Client: The target is a bacterial esterase: MKFIFYNLLIILVTLTSCSNASQPNDPIPEHETFKIQSKQVGEERVINVWTPENYKTGKDSLPVMYMADGGIKEDFPHIANTLAKLIKENKIKPLILVGIENTQRRRDLTGFTEVAKDKEIAPVVGGSEKFRAFIKEELFPEINKRYRTTTEKSIIGESASGLFVMETFFLTPEMFDNYIAFDPSLWWNNHYLVRTAKEHLAKFPSTEKRIWFAGSKAEDVSPFTKELAEILKAKNLTNIKWNFSDEPKEKHTTIFRATKEKAIIWTLNKTE

The starting design is a 70-residue minibinder: GKEQIEELKRMEASMDRDYREFMMKYEYFLEDMAKGGTQQHVKAFLRILIKFQKEMNRKFLAYLKKMLEL

In silico complex, binder last:
């Protein structure tokens, strides 16, 4: 019975794959757009920037939150609208949102992998080192030139972008002060980041860092986010403020929107 | 017998694992298409689909043949 269903489901998946490429309907907030000819990635990158109400008429320098999946047809609108809401409600302080529009998402957001099955998911993978260099060496200076910014930087992302957030936290923690990840693809490269977390934490810098991450019921995510939380708990580094949100009632496709407000509030509304 | 029933259960578990692995890749494909996916992403997914369909058909036929031995 269910095995006949597998073959029928493949037919349905084929039909839905051809027709189900629709985008979410999020209002697009007022924002600015510019382009960078990236030497690190070797292509033009579109950058979307949202600033809060009264930024253009004020003189304050603001912290910056960065995001991949940052095109206007991607996650930039719903994150910008969420930030606007939370600022208006006085739940977080004003900040600037910088979205990096995708070109080759899996290339940019995943690290090296020796796992053949990982390489099947997308045309190109494993370019996160160059994407991180683009952000640090090309994007940060351009944002600081164009906008009044403080030195405080945050990064937010889900799934492959959540993997990139976690990779940056463990490998180059000095790049950001605050890290927010939703259902990070920790299964990548045989859960490499989890396997090596203790070694990277042993070399972790002494500056204060904050990390919030969440795991849905997804079988390829749930065990690894839980294991990572246990590693952080056991290491108990006083300069890492961390929060793990176990979300067994959420799916991979629902967890970002279901938990983004509490993640942003906890991460940015610092108490101490 | 008992041994044949256990082999059928292992064959079912193998097909279930392939199905779950395929569905995970399908979700990632839909995510990529929603977030700036290209014609190259469609081609990569079609290769995954062909591979899955071929292997699932092979395993399902083997399963049916085993059931005939009962």
């Amino acid at each position: 019975m269910k095995f006949i269903f597998y073959n029928l489901l493949i037919i349905l998946v084929t039909l839905t794959s051809c027709s189900n490429a629709s985008q979410p309907n999020d209002p697009i907030p007022e924002h600015e757009t510019f382009k960078i000819q990236s030497k690190q990635v070797g292509e033009e990158r579109v950058i979307n920037v949202w600033t809060p109400e009264n930024y253009k008429t004020g003189k304050d320098s603001l912290p910056v939150m960065y995001m991949a999946d940052g095109g206007i047809k991607e996650d930039f609108p719903h994150i910008a609208n969420t930030l606007a809401k939370l600022i208006k409600e006085n739940k977080i302080k004003p900040l600037i949102l910088v979205g990096i529009e995708n070109t080759q998402r899996r290339r940019d957001l995943t690290g090296f992998t020796e796992v053949a099955k990982d390489k099947e998911i997308a045309p190109v993978v494993g370019g996160s080192e160059k994407f991180r260099a683009f952000i640090k060496e090309e994007l940060f200076p351009e944002i600081n030139k164009r906008y009044r910014t403080t030195t405080e930087k945050s990064i937010i992302g889900e799934s492959a972008s959540g993997l990139f957030v976690m990779e940056t936290f463990f490998l180059t923690p000095e790049m950001f002060d605050n890290y927010i990840a939703f259902d990070p693809s920790l299964w990548w490269n045989n859960h490499y980041l989890v396997r090596t977390a203790k070694e990277h934490l042993a070399k972790f810098p002494s500056t204060e860092k904050r990390i919030w991450f969440a795991g849905s019921k997804a079988e390829d995510v749930s065990p690894f986010t839980k294991e990572l939380a246990e590693i952080l708990k056991a290491k108990n580094l006083t300069n890492i403020k961390w929060n793990f949100s176990d979300e067994p009632k959420e799916k991979h496709t629902t967890i970002f929107r279901a938990t983004k407000e509490k993640a942003i509030i906890w991460t940015l509304n610092k108490t101490e | 017998g008992k041994e044949q029933i256990e082999e059928l259960k292992r064959m079912e578990a193998s097909m279930d694992r392939d199905y779950r692995e395929f569905m995970m890749k399908y979700e990632y494909f839909l995510e990529d298409m929603a977030k700036g996916g290209t014609q190259q992403h469609v081609k990569a997914f079609l290769r995954i689909l062909i591979k899955f369909q071929k292997e699932m058909n092979r395993k399902f036929l083997a399963y049916l043949k085993k059931m005939l031995e009962l």

Where do they meet?

Consultant: The binder's two helices lie against the target's N-terminal helix and reach a charged patch around target Arg105, Arg106 and Glu120. All structures and effects here come from prediction, and real binding may differ.

Client: What does F60Y do? Phe60 in the binder's second helix rests on target Phe3.

Consultant: The candidate ranks about level with the start, which remains the current lead. Tyrosine keeps Phe3 and adds target Ile4, with no evident benefit.

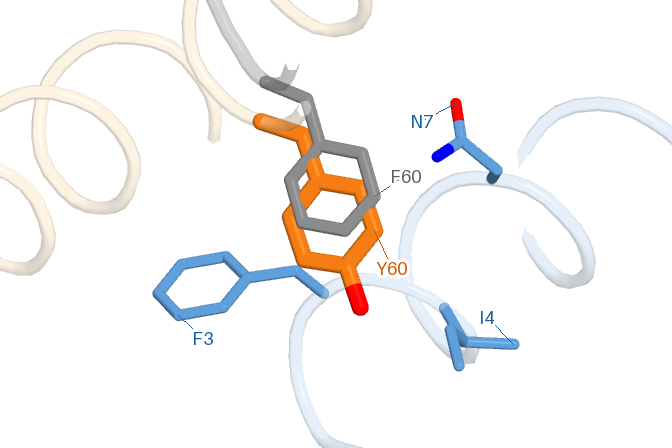
F60Y beside target Phe3, Ile4 and Asn7, with the old side chain gray, the new one orange and target residues blue. Dashes in these pictures mark polar contacts in a single prediction; only those that persist from model to model count as bonds in the text.

Client: And L30F, in the first helix? Leu30 has no stable contact with the target.

Consultant: It ranks lower and is dropped. The ring reaches target Ala21, so added contact alone is not enough; its bulk may fit poorly there.

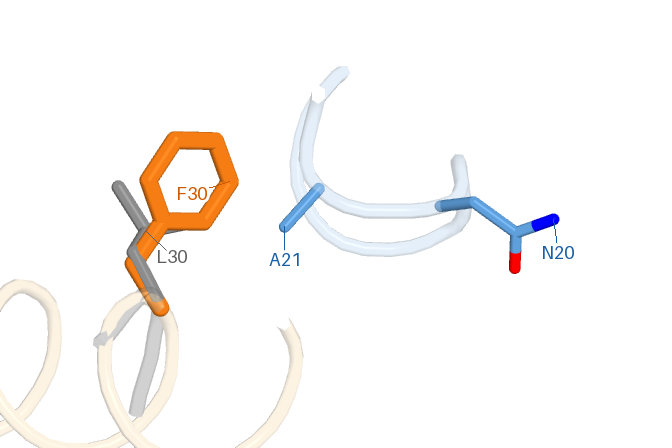
L30F with target Asn20 and Ala21.

Client: How about K25I? Binder Lys25 forms a salt bridge with target Glu120.

Consultant: The ranking hardly moves, so lysine stays. Isoleucine makes no lasting contact, and binder Arg20 loses its bridge to target Glu219, suggesting neither bridge is essential.

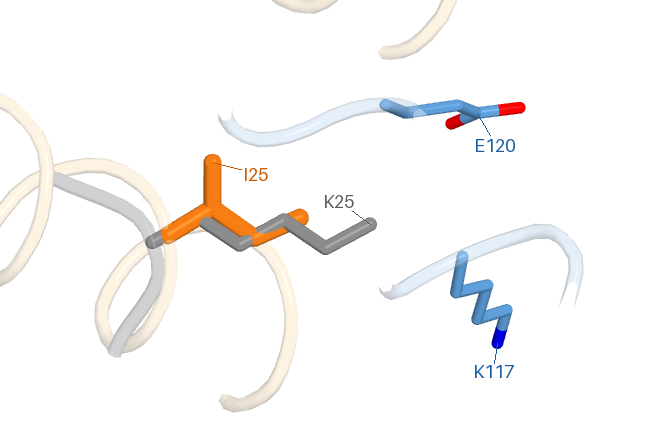
K25I with target Lys117 and Glu120.

Client: What if R20K alters that Glu219 partner directly?

Consultant: The candidate ranks much the same and is not kept. The shorter lysine loses the bridge, which again appears to contribute little.

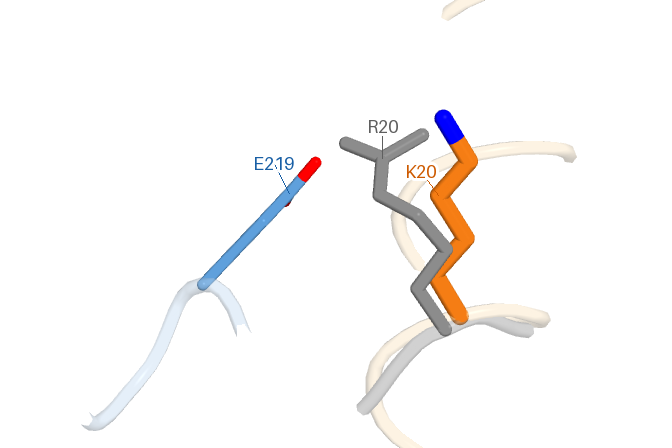
R20K with target Glu219.

Client: What about E27V? Glu27, in the binder's first helix, only grazes target His252 and Thr253.

Consultant: The modelled interface improves, making this the current lead. Valine packs against His252, although binder Asp16 loses its bridge to target Lys2. A compact nonpolar group probably suits that ring better than an acid without a firm partner.

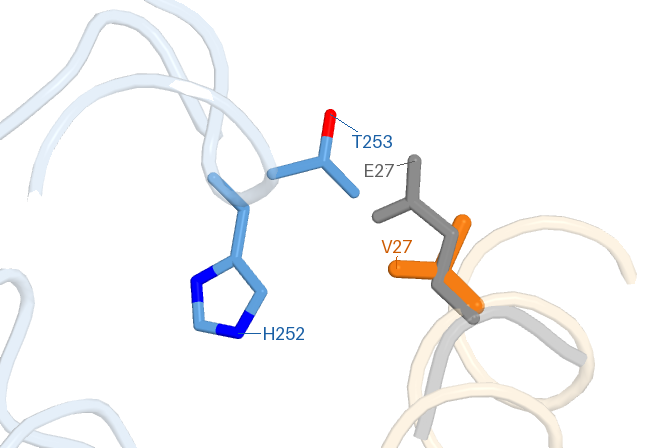
E27V with target His252 and Thr253.

Client: And H41N? His41, in the binder's second helix, sits against target Pro123.

Consultant: It ranks higher and joins Val27 in the current lead. Asparagine only brushes target Ala122 and Pro123, so the contacts don't explain the gain. A smaller residue may simply fit more easily.

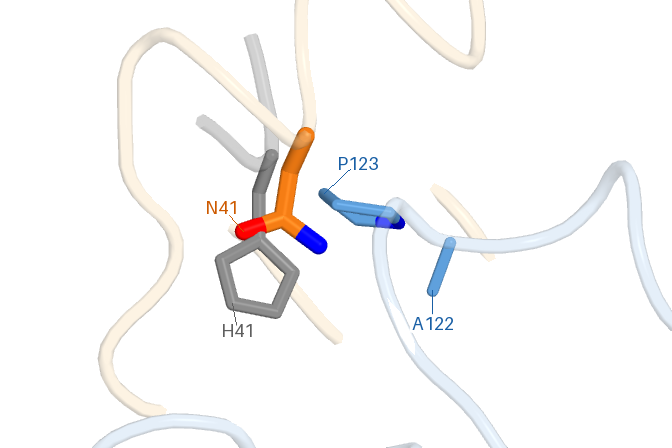
H41N with target Ala122 and Pro123.

Client: Take R20K/G36A/L46Y. Binder Arg20 pairs with Glu219, Gly36 in the connecting loop skims target Glu74 and Thr103, and Leu46 has no regular partner.

Consultant: The modelled interface deteriorates sharply, and all three are discarded. Lys20 keeps the bridge this time, Ala36 adds a faint touch on target Asn102, and Tyr46 one on target Cys18. R20K was neutral earlier, so suspicion falls on the other two. The loop may need glycine's flexibility, but neither is isolated.

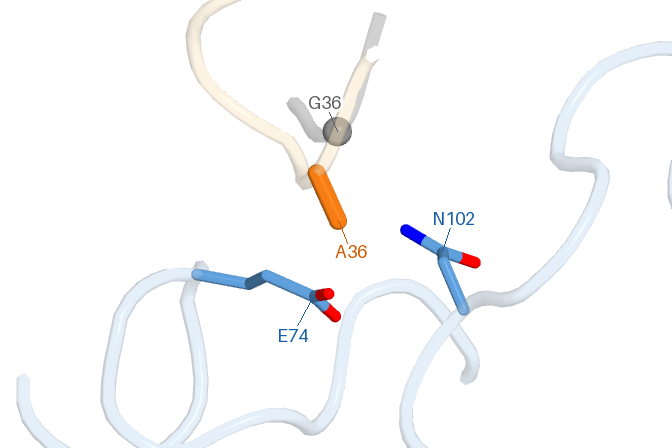
G36A with target Glu74 and Asn102.

Client: What happens with Q40E? Binder Gln40 lies against target Pro123.

Consultant: The ranking is essentially unchanged, as is the current lead. Glutamate is similar in shape and makes the same contact.

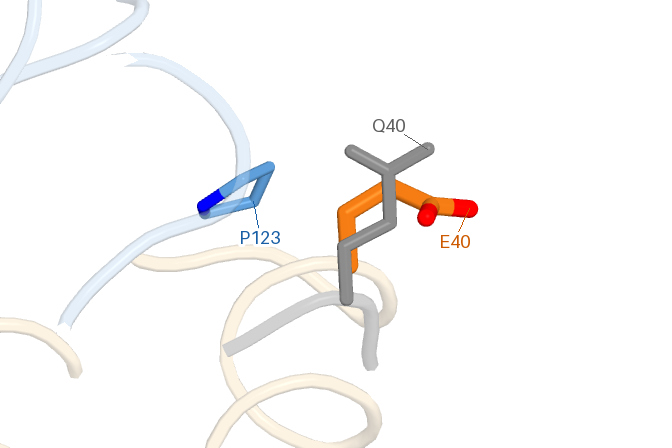
Q40E with target Pro123.

Client: And K25R/L30Q/Q40E? In the current lead, Lys25 just grazes target Lys117, Leu30 has no firm contact, and Gln40 meets Pro123.

Consultant: This combination is expected to enhance affinity and becomes the current lead. Arg25 hydrogen-bonds to the Lys117 backbone and bridges to Glu120, while binder Tyr28 gains a backbone hydrogen bond with target Arg106. Gln30 finds no partner, and Glu40 stays on Pro123. Arginine's branched tip can serve both partners, a plausible explanation, though the credit belongs to the set.

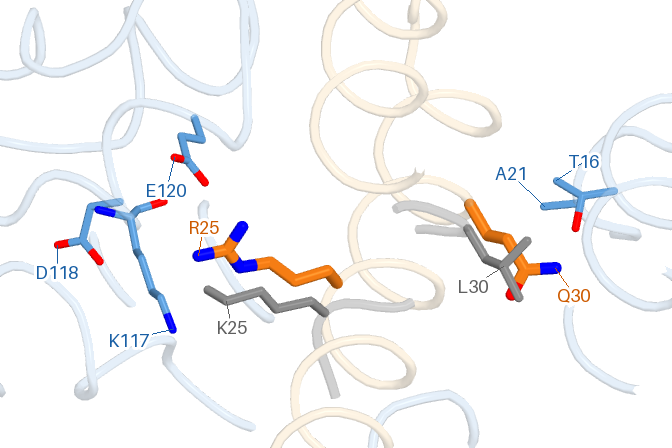
K25R and L30Q with target Thr16, Ala21, Lys117, Asp118 and Glu120.

Client: What of K51R? Lys51, in the binder's second helix, also pairs with Glu120.

Consultant: It ranks on a par with the current lead, so lysine stays. Arg51 holds the bridge while Arg25 loses its own, perhaps because they compete for one acid.

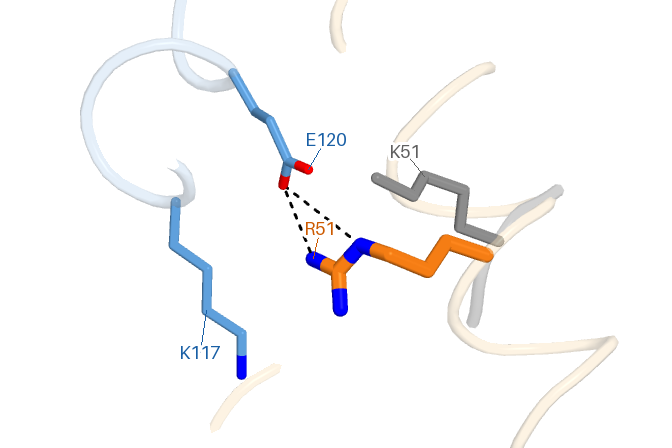
K51R with target Lys117 and Glu120.

Client: And M15R? Binder Met15 has no consistent contact in the current lead.

Consultant: The ranking stays about even, and it is not adopted. Arginine lies against target Tyr6, but Tyr28's bond to Arg106 disappears, possibly offsetting that.

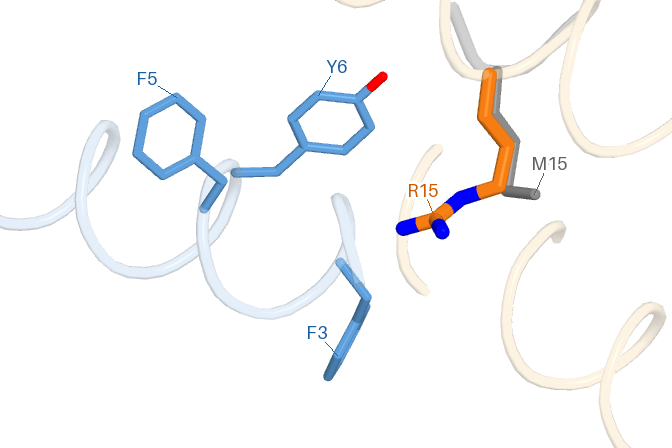
M15R with target Phe3, Phe5 and Tyr6.

Client: How does Q30Y/A44H/K51Y fare? Binder Gln30 is unpartnered, Ala44 rests on target Ala122, and Lys51 bridges to Glu120.

Consultant: It ranks worse and is set aside. His44 hydrogen-bonds to the backbone of target Lys119, Glu120 and Ala122, but Tyr51 loses the bridge and Tyr30 merely skims target Asn20 and Ser22. The lost charge, a ring at 30 as in L30F, or crowding at 44 could be responsible.

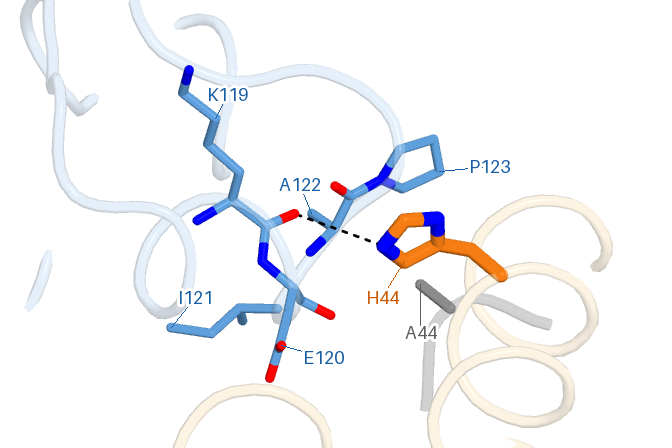
A44H with target Lys119, Glu120, Ile121, Ala122 and Pro123.

Client: What about F60I, replacing the binder ring that rests on Phe3?

Consultant: The modelled interface holds steady, and Phe60 remains. Isoleucine also packs on Phe3. Together with F60Y, that suggests several sizeable hydrophobic side chains will do.

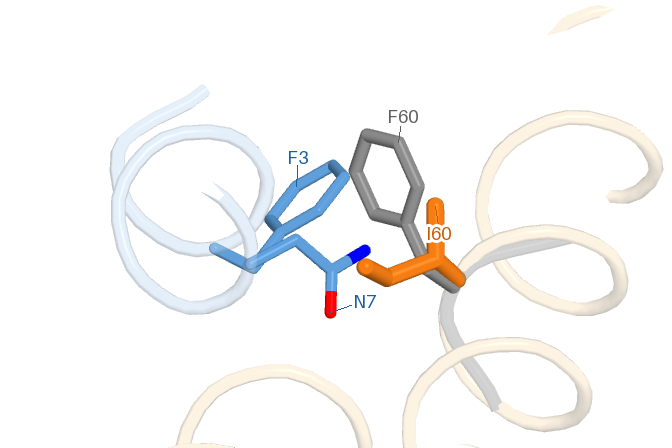
F60I with target Phe3 and Asn7.

Client: And E12D/D16E/L49I? Binder Glu12 grazes target Lys2, Asp16 bridges to it in the current lead, and Leu49 lightly touches target Leu9 and Val13.

Consultant: The candidate ranks about equally and is not carried forward. Asp12 brushes Phe3, Glu16 only skims Lys2, and Ile49 loses contact. Tyr28's bond to Arg106 also goes. These contacts seem to matter little.

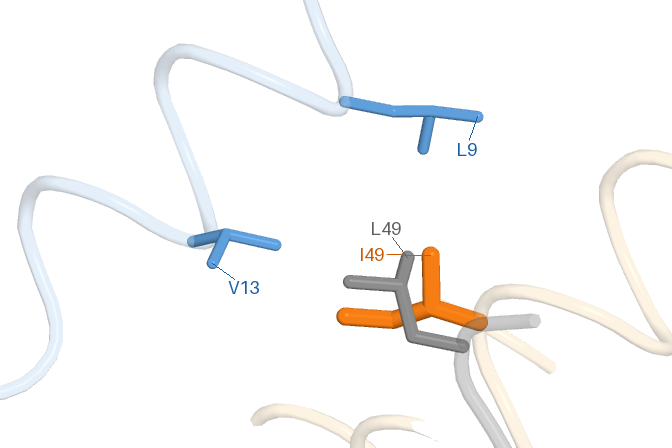
L49I with target Leu9 and Val13.

Client: Consider E31L/I48V/F52M. Binder Glu31 bridges to target Arg105 and Arg106 and hydrogen-bonds to Ser159 and His252, though it sits near the like-charged Glu158. Ile48 packs on Glu120, and Phe52 now has no stable partner.

Consultant: These substitutions are expected to reduce affinity, so the current lead stands. Leu31 loses the whole polar network, while Val48 retains its contact and Met52 gains none. Losing the acid is the likeliest cause, although it is not tested alone.

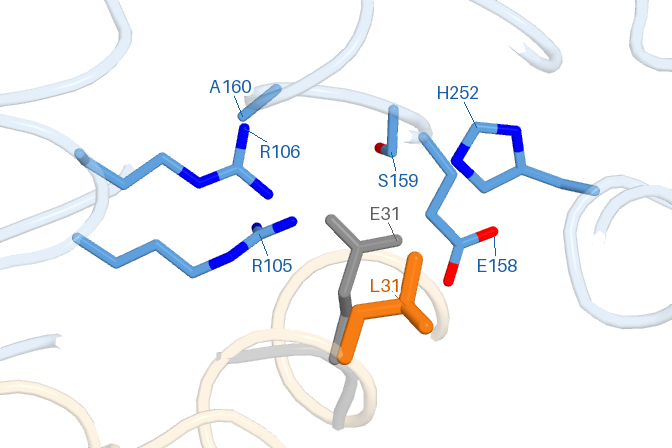
E31L with target Arg105, Arg106, Glu158, Ser159, Ala160 and His252.

Client: Which design is best overall?

Consultant: The one carrying K25R/E27V/L30Q/Q40E/H41N, which ranks far higher than the start and has a confidently predicted interface: GKEQIEELKRMEASMDRDYREFMMRYVYFQEDMAKGGTQENVKAFLRILIKFQKEMNRKFLAYLKKMLEL

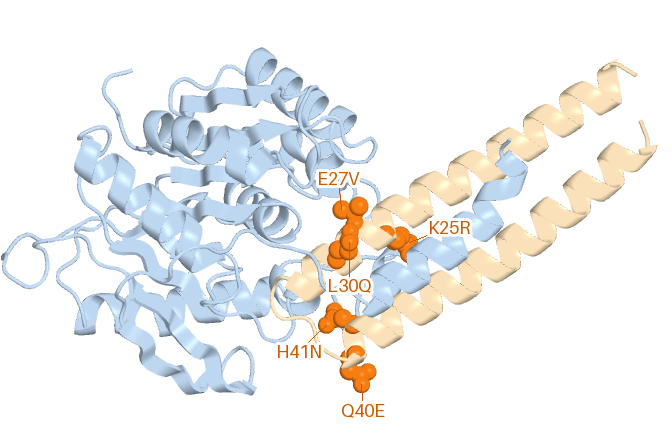
The whole final complex, with the target pale blue, the binder pale orange and side chains that differ from the start as orange spheres.

Client: So what does this target want from a binder?

Consultant: The predictions favor a core of matched charges: acids at binder 31 and 32 facing target Arg105 and Arg106, and Lys35 facing target Asp69, Asp75 and Glu158. Binder Tyr28 packs among target Ile121, Trp187 and His252. Of these core positions, only 31 is varied, so the case for the others rests on their contacts.

Around that core, they favor valine at binder 27, asparagine at 41, and a hydrophobic side chain at 60 against target Phe3. The best design also points Arg25 and Lys51 at target Glu120, though a charge at 25 appears dispensable. They argue against an aromatic ring at 30 and, less certainly, against removing the acid at 31 or combining alanine at 36 with tyrosine at 46.